A binder for deoxyribose-phosphate aldolase from Gammaproteobacteria faced a mixed chemical problem: the site presented strand edges with backbone groups to pair, greasy side chains to shield from water, and scattered charges. All structures and binding effects here were computed, and none of the binders was made or assayed.

Target: MAMTIFVCRACSAARADEVDIVLSYRTLIAGNEHIGLEMVTEASELCRAGRVLLKVIIESGELRRPDLIRRASQLAIAGGADFIKTSTGKVPVNATLESASIMLTTIMEEDAAERVGFKAAGSVRTAEEAAAYLALADEIMGEGWADARHFRFGASSLLGSLLTVMGQEA

Starting 78-residue minibinder: ELYPITLNVLQFELLMKLLPRARIDVPVPGDPDLTTVFEQSKDGKALVITAYRNGRPVQRFVVTKVGDELKAEEVPVN

Modelled complex:
């Protein structure tokens, strides 16, 4: 009862409609907020001129501390991010419910809930984990905020994990 | 060269419960510029799978359930 589609790898495109940048989180840890804010501001100006969506990755697992995660989120929002994203997926610690809570709360506190979306990347593997993130978003942002425009998962293994969860539940 | 995505009815039903609440982005292994994006159609009846290269859609499929089977149709991206 399985259905297969085939994606053609040969297709190419000359331009991006979305770009990711990684906030200069190492300079933030060292106490310099200016470098990261300037980076995001410059990227935002270029993205707006090109009608490109800007996602800013804060690398929350490398920041570790709640105050640094909040501040990185504030700087990304102030600099003009359209999305704030937890992680590249290339570090030991990626999205967690704690980092998502801090980042979502920051979006709300900065009065940016309509403009700025959230992306949990790298560690969401099961339907139960995905549901937990959505419940958290409902709690913090209010029911109805989480939708395709405001909330994304970046998870290469989520589909495989959905099948595994179903087999265990039977 | 082709990259297969295989879904069964149970995966389809779970995705259709999740997707009104979020978009799911799944990178294609070995191709850092290519991502498959899973969304629900506006009428809530179909799973829409769009391949994006560098943020631009290059291929789109509409998947529906007919009885106990899934049907897929490739559609224009624009």
């Amino acid at each position: 009862m399985a259905m297969t589609i085939f994606v053609c790898r040969a297709c190419s495109a000359a331009r991006a409609d979305e770009v990711d940048i990684v906030l200069s989180y190492r300079t933030l840890i060292a106490g310099n907020e200016h470098i990261g804010l300037e980076m995001v501001t410059e990227a935002s100006e270029l993205c707006r001129a090109g009608r490109v969506l800007l996602k800013v990755i804060i690398e929350s697992g490398e920041l570790r501390r709640p105050d640094l995660i909040r501040r990185a989120s504030q700087l990304a929002i102030a600099g003009g991010a359209d999305f704030i994203k937890t992680s590249t997926g290339k570090v030991p610690v990626n999205a967690t419910l704690e980092s998502a809570s801090i980042m979502l709360t920051t979006i709300m506190e900065e009065d940016a809930a309509e403009r700025v979306g959230f992306k949990a990347a790298g560690s969401v593997r099961t339907a139960e984990e995905a549901a937990a993130y959505l419940a958290l978003a409902d709690e913090i942002m209010g029911e109805g905020w989480a939708d395709a425009r405001h909330f994304r998962f970046g998870a290469s293994s989520l589909l495989g994990s959905l099948l595994t969860v179903m087999g265990q539940e039977a | 060269e082709l990259y297969p995505i295989t879904l069964n009815v149970l995966q389809f039903e779970l995705l259709m419960k999740l997707l009104p609440r979020a978009r799911i982005d799944v990178p294609v292994p070995g191709d850092p510029d290519l991502t498959t994006v899973f969304e629900q159609s506006k009428d809530g009846k179909a799973l829409v799978i769009t391949a994006y290269r560098n943020g631009r859609p290059v291929q789109r499929f509409v998947v529906t359930k007919v009885g106990d089977e899934l049907k897929a149709e490739e559609v224009p991206v624009n």

Each design added swaps to the parent, the best binder up to that point, and swaps were carried forward only where stated.

The first design combined Y3G and D25W. Binder Y3 had paired backbones with target V7 and rested against R9, while binder D25 had paired with target F153 and A155 and formed a salt bridge with K119. The design badly underperformed in silico. No reliable binding mode emerged, perhaps because glycine loosened a strand or tryptophan replaced a charge pair with bulk.

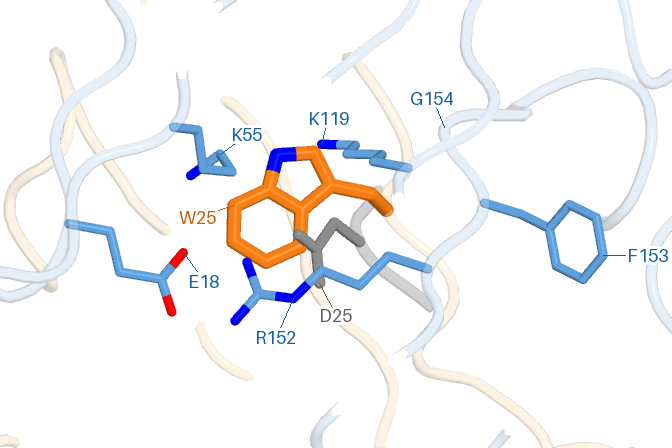
D25W near target E18, K55, K119, R152, F153 and G154, with the old side chain gray, the new orange and the target blue. Here and below, any dashes link polar atoms that lie close in one sampled model; a bond that most other predictions lack is treated as absent in the text.

Next came E1F and A22K. Binder E1 had hydrogen-bonded to the target's R9 backbone, and binder A22 had nestled against target F151 and F153. The swaps were predicted to diminish binding sharply. The binder could not be placed confidently, possibly because a long, charged lysine suited that aromatic patch poorly.

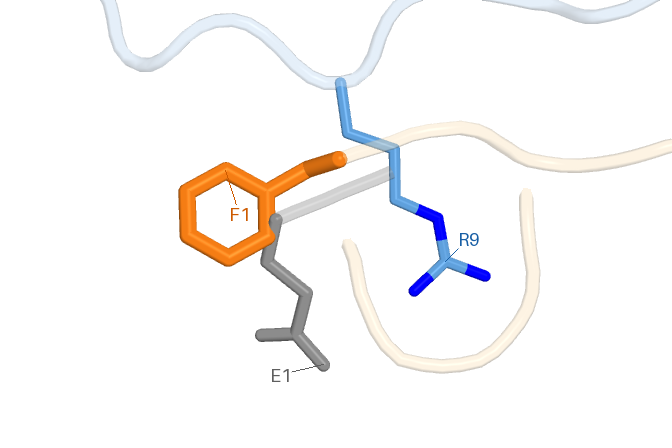
E1F beside target R9.

L2R changed a leucine lying on target F6 and C8, and R56Y changed an arginine that touched target A13 and R15 and salt-bridged D17. This design performed about like the parent in silico. The new arginine kept only F6, while the tyrosine spread along target A13 through A16, which may have offset the lost salt bridge.

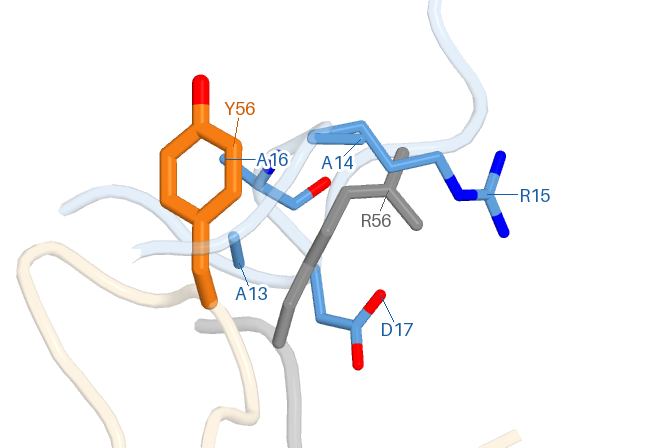
R56Y along target A13 through D17.

R23E and R53P followed. Binder R23 had salt-bridged target E18 despite the nearby positive charge of target R152, and binder R53 had hydrogen-bonded to the target backbone at R9 and C11. By the model, binding became far less likely. No dependable complex formed; glutamate may have repelled E18, or proline may have distorted its strand.

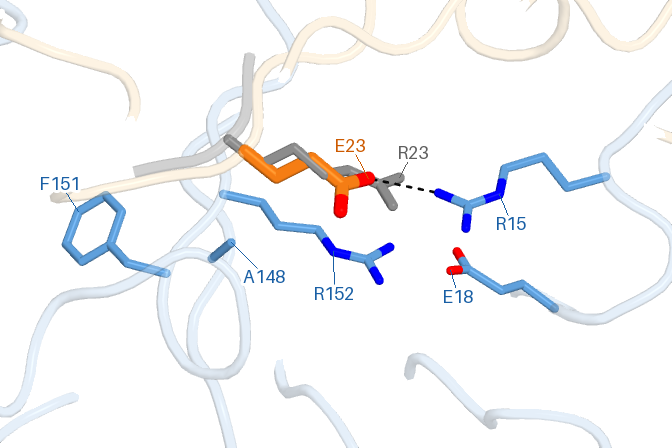
R23E among target R15, E18, A148, F151 and R152.

L15I altered a helix residue touching target L159 and L162, while R56K revisited the arginine bridged to target D17. The design underperformed in silico. Isoleucine kept only L159, and lysine lost both the salt bridge and a hydrogen bond to the target's R15 backbone, suggesting that similar chemistry did not guarantee similar reach.

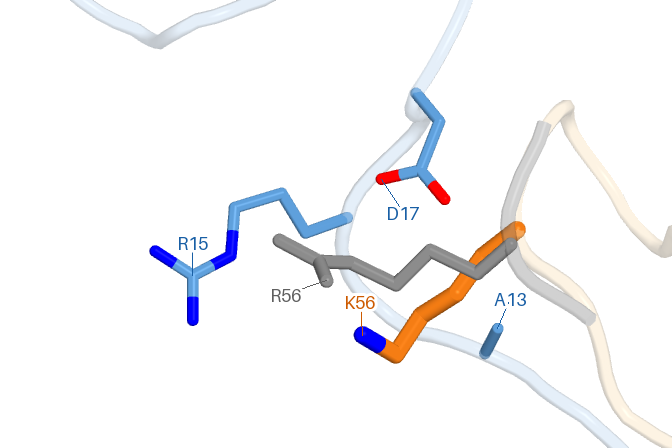
R56K with target A13, R15 and D17.

L15Y replaced the same leucine, and V26I extended a valine resting on target S156. Together they were predicted to boost binding, and this design became the parent. Tyrosine met target L158 and L159 and hydrogen-bonded to the latter's backbone, while isoleucine reached target A155, S157 and L158. Fuller coverage of this loop probably helped, though neither swap was tested alone.

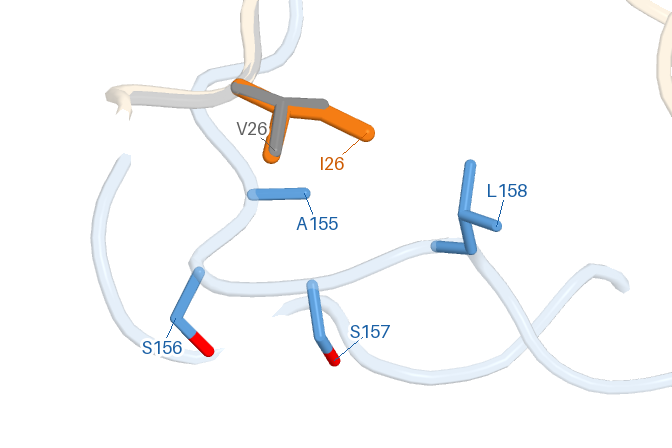
V26I against target A155 through L158.

D25N neutralized the partner of target K119, and I49F enlarged a side chain touching target I5. The result fell far short of the parent in silico, with no trustworthy placement. Either the missing charge or crowding by the ring could have been responsible.

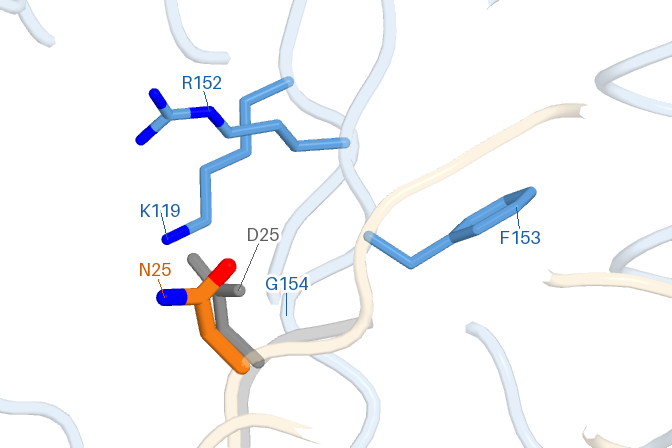
D25N near target K119, R152, F153 and G154.

Another design paired I24L, at a contact with target F153, and L70Y, at a contact with target M3. It was much less likely to bind, by the model. Its position on the target was uncertain, hinting that at least one of these hydrophobic contacts depended on side-chain shape.

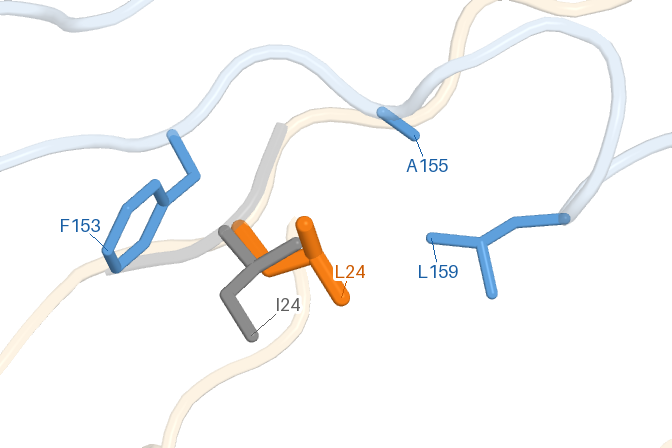
I24L with target F153, A155 and L159.

L10K came with N54Q. Binder L10 had only grazed target S161, whereas binder N54 had touched target A16 and paired backbones with D17. The pair was predicted to diminish binding. Both new side chains made only glancing contact, and binder Y15 lost its hydrogen bond to target L159, so the cost may have been spread across the interface.

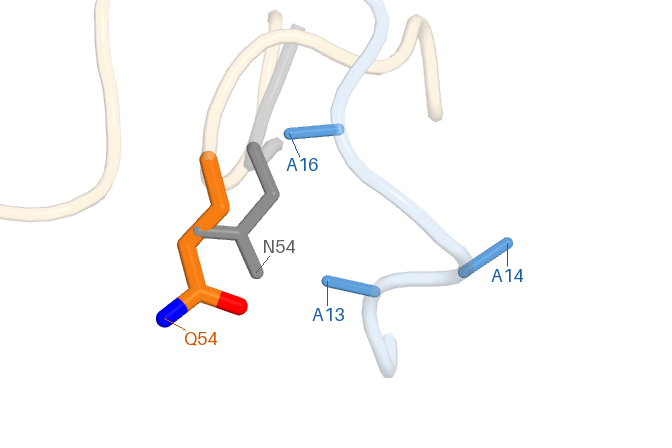
N54Q beside target A13, A14 and A16.

L2M changed the leucine on target F6 and C8, and Y52R changed a tyrosine with no consistent target contact. The design strongly outperformed the parent in silico and took its place. Methionine touched the same residues, arginine found no lasting partner, and binder N54 gained a backbone hydrogen bond with target E18. These contacts did not readily explain so large a gain.

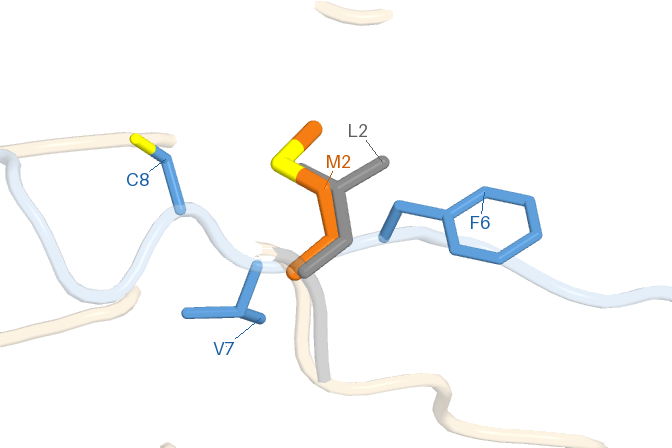
L2M against target F6, V7 and C8.

V63T and E69Q altered residues lying against target M3 and M1, respectively. The model rated this design less likely to bind. Both contacts survived, but hydrogen bonds from binder V9 to target M1 and from binder Y15 to target L159 disappeared. Placing a polar hydroxyl beside methionine may have contributed.

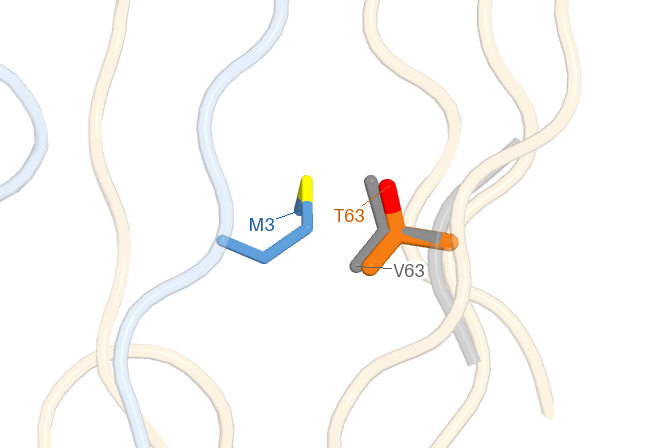
V63T next to target M3.

I5V shortened a binder residue that paired with and leaned on the target's own I5, and G55V added a side chain where glycine had brushed target D17 and E18. In silico, the design underperformed by a wide margin. Binder V5 kept its contacts and V55 pressed against target A16, D17 and E18, but binder N54 lost its backbone hydrogen bonds. The turn may have needed glycine's flexibility.

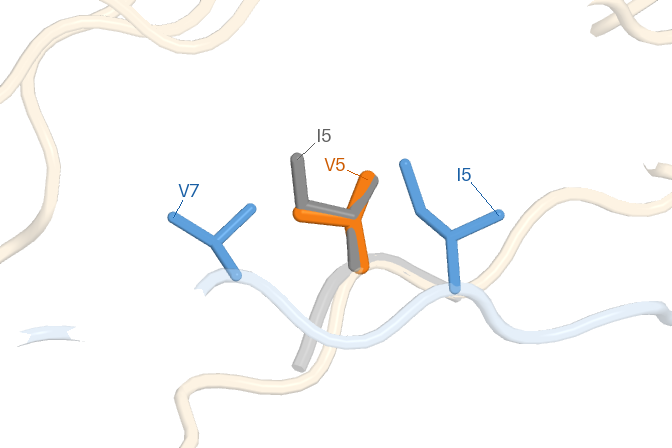
Binder swap I5V with target I5 and V7.

P4T replaced a proline on target F6, and Y15A trimmed the tyrosine that engaged target L158 and L159. These swaps were predicted to diminish binding greatly. Threonine added contacts with target T4, M166 and Q168, but alanine scarcely reached L159, and binder I26 lost target S157 and L158. The loss of loop coverage plausibly outweighed the additions.

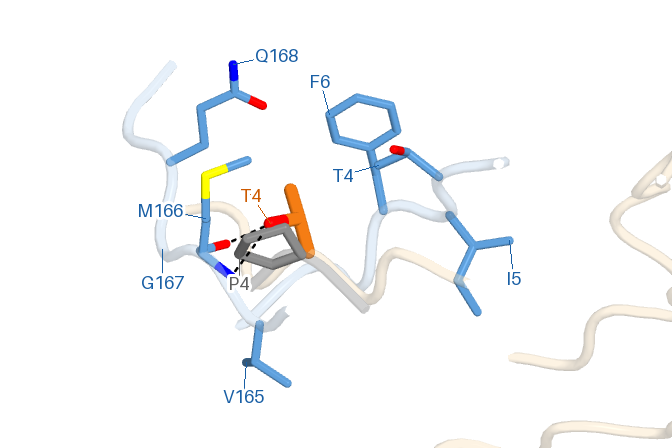
P4T among target T4 through F6 and V165 through Q168.

M2L restored leucine at the contact with target F6 and C8, while A22K again replaced the alanine facing target F151 and F153. Binding was far less likely, by the model, and no convincing arrangement was found. Lysine was a natural suspect, but the reversal could also have undone some of the earlier gain.

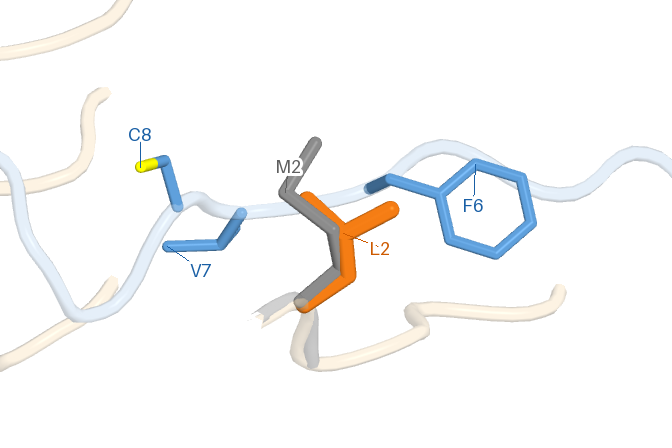
M2L, overlaid on the parent's pose, with target F6, V7 and C8.

A22I put a larger hydrophobic residue at that same alanine, and I49W replaced the isoleucine touching target I5. This design heavily underperformed in silico. It yielded no credible complex, consistent with too much bulk at one or both positions.

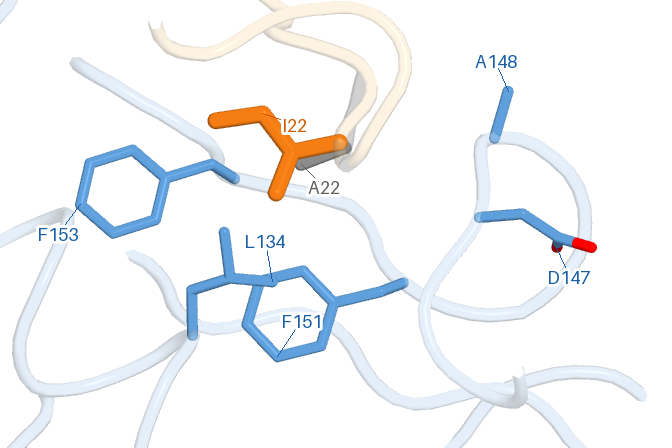
A22I near target L134, D147, A148, F151 and F153.

L14I and I26L exchanged isomers at residues touching target A127 and target S157 and L158, respectively. Predicted binding was essentially unchanged, and the parent stayed. Binder I14 added target G160 and binder L26 added target A155 and S156, while binder V9 lost its bond to target M1. Both positions appeared to tolerate different branching.

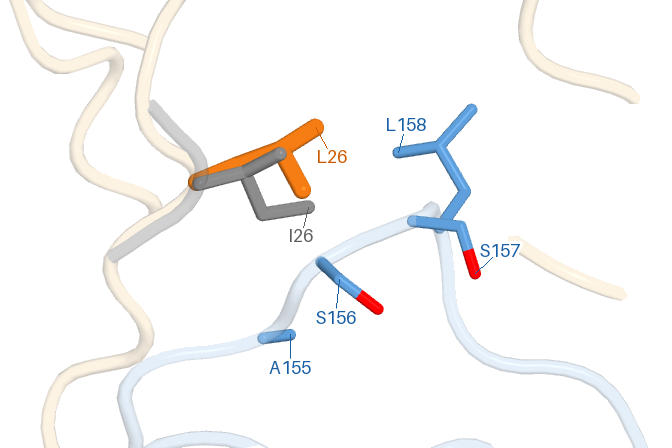
I26L against target A155 through L158.

The best design overall carried L2M, L15Y, V26I and Y52R. It far outperformed the starting binder in silico, and its interface was predicted with confidence.

Final binder: EMYPITLNVLQFELYMKLLPRARIDIPVPGDPDLTTVFEQSKDGKALVITARRNGRPVQRFVVTKVGDELKAEEVPVN

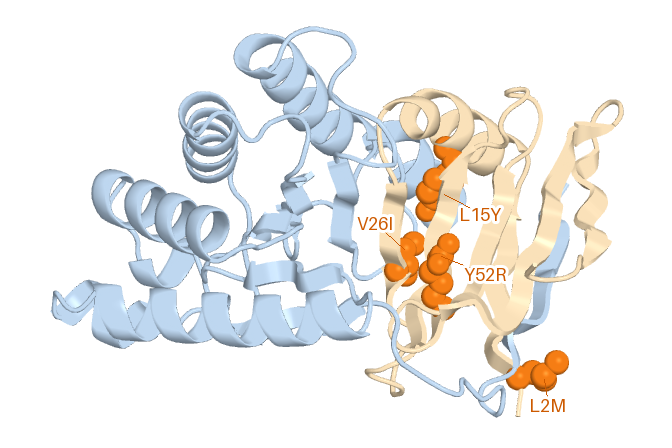
The final complex, with the target pale blue, the binder pale orange and the changed side chains as orange spheres.

Overall, the predictions favored a binder that paired backbones with the target's strand edges: binder Y3, I5 and L7 along target V7, I5 and M3, and binder R23 and D25 along target F151 through A155. Around that frame, they favored a hydrophobic residue such as methionine at binder position 2, tyrosine at 15, and isoleucine or leucine at 26, the latter positions covering the target loop around L158. Binder R52 accompanied a large gain without an evident interface role.

The preferred designs also kept binder R23 and D25 opposite target E18 and K119, a small A22 against the target's phenylalanines, aliphatic side chains at binder positions 24, 49, 63 and 70, and the binder's R53, N54 and G55 intact. Because swaps came in pairs, individual blame remained uncertain, but the predictions argued against breaking those charge pairs, adding bulk at binder positions 22, 49 or 55, shrinking position 15, or introducing glycine or proline into the contacting strands.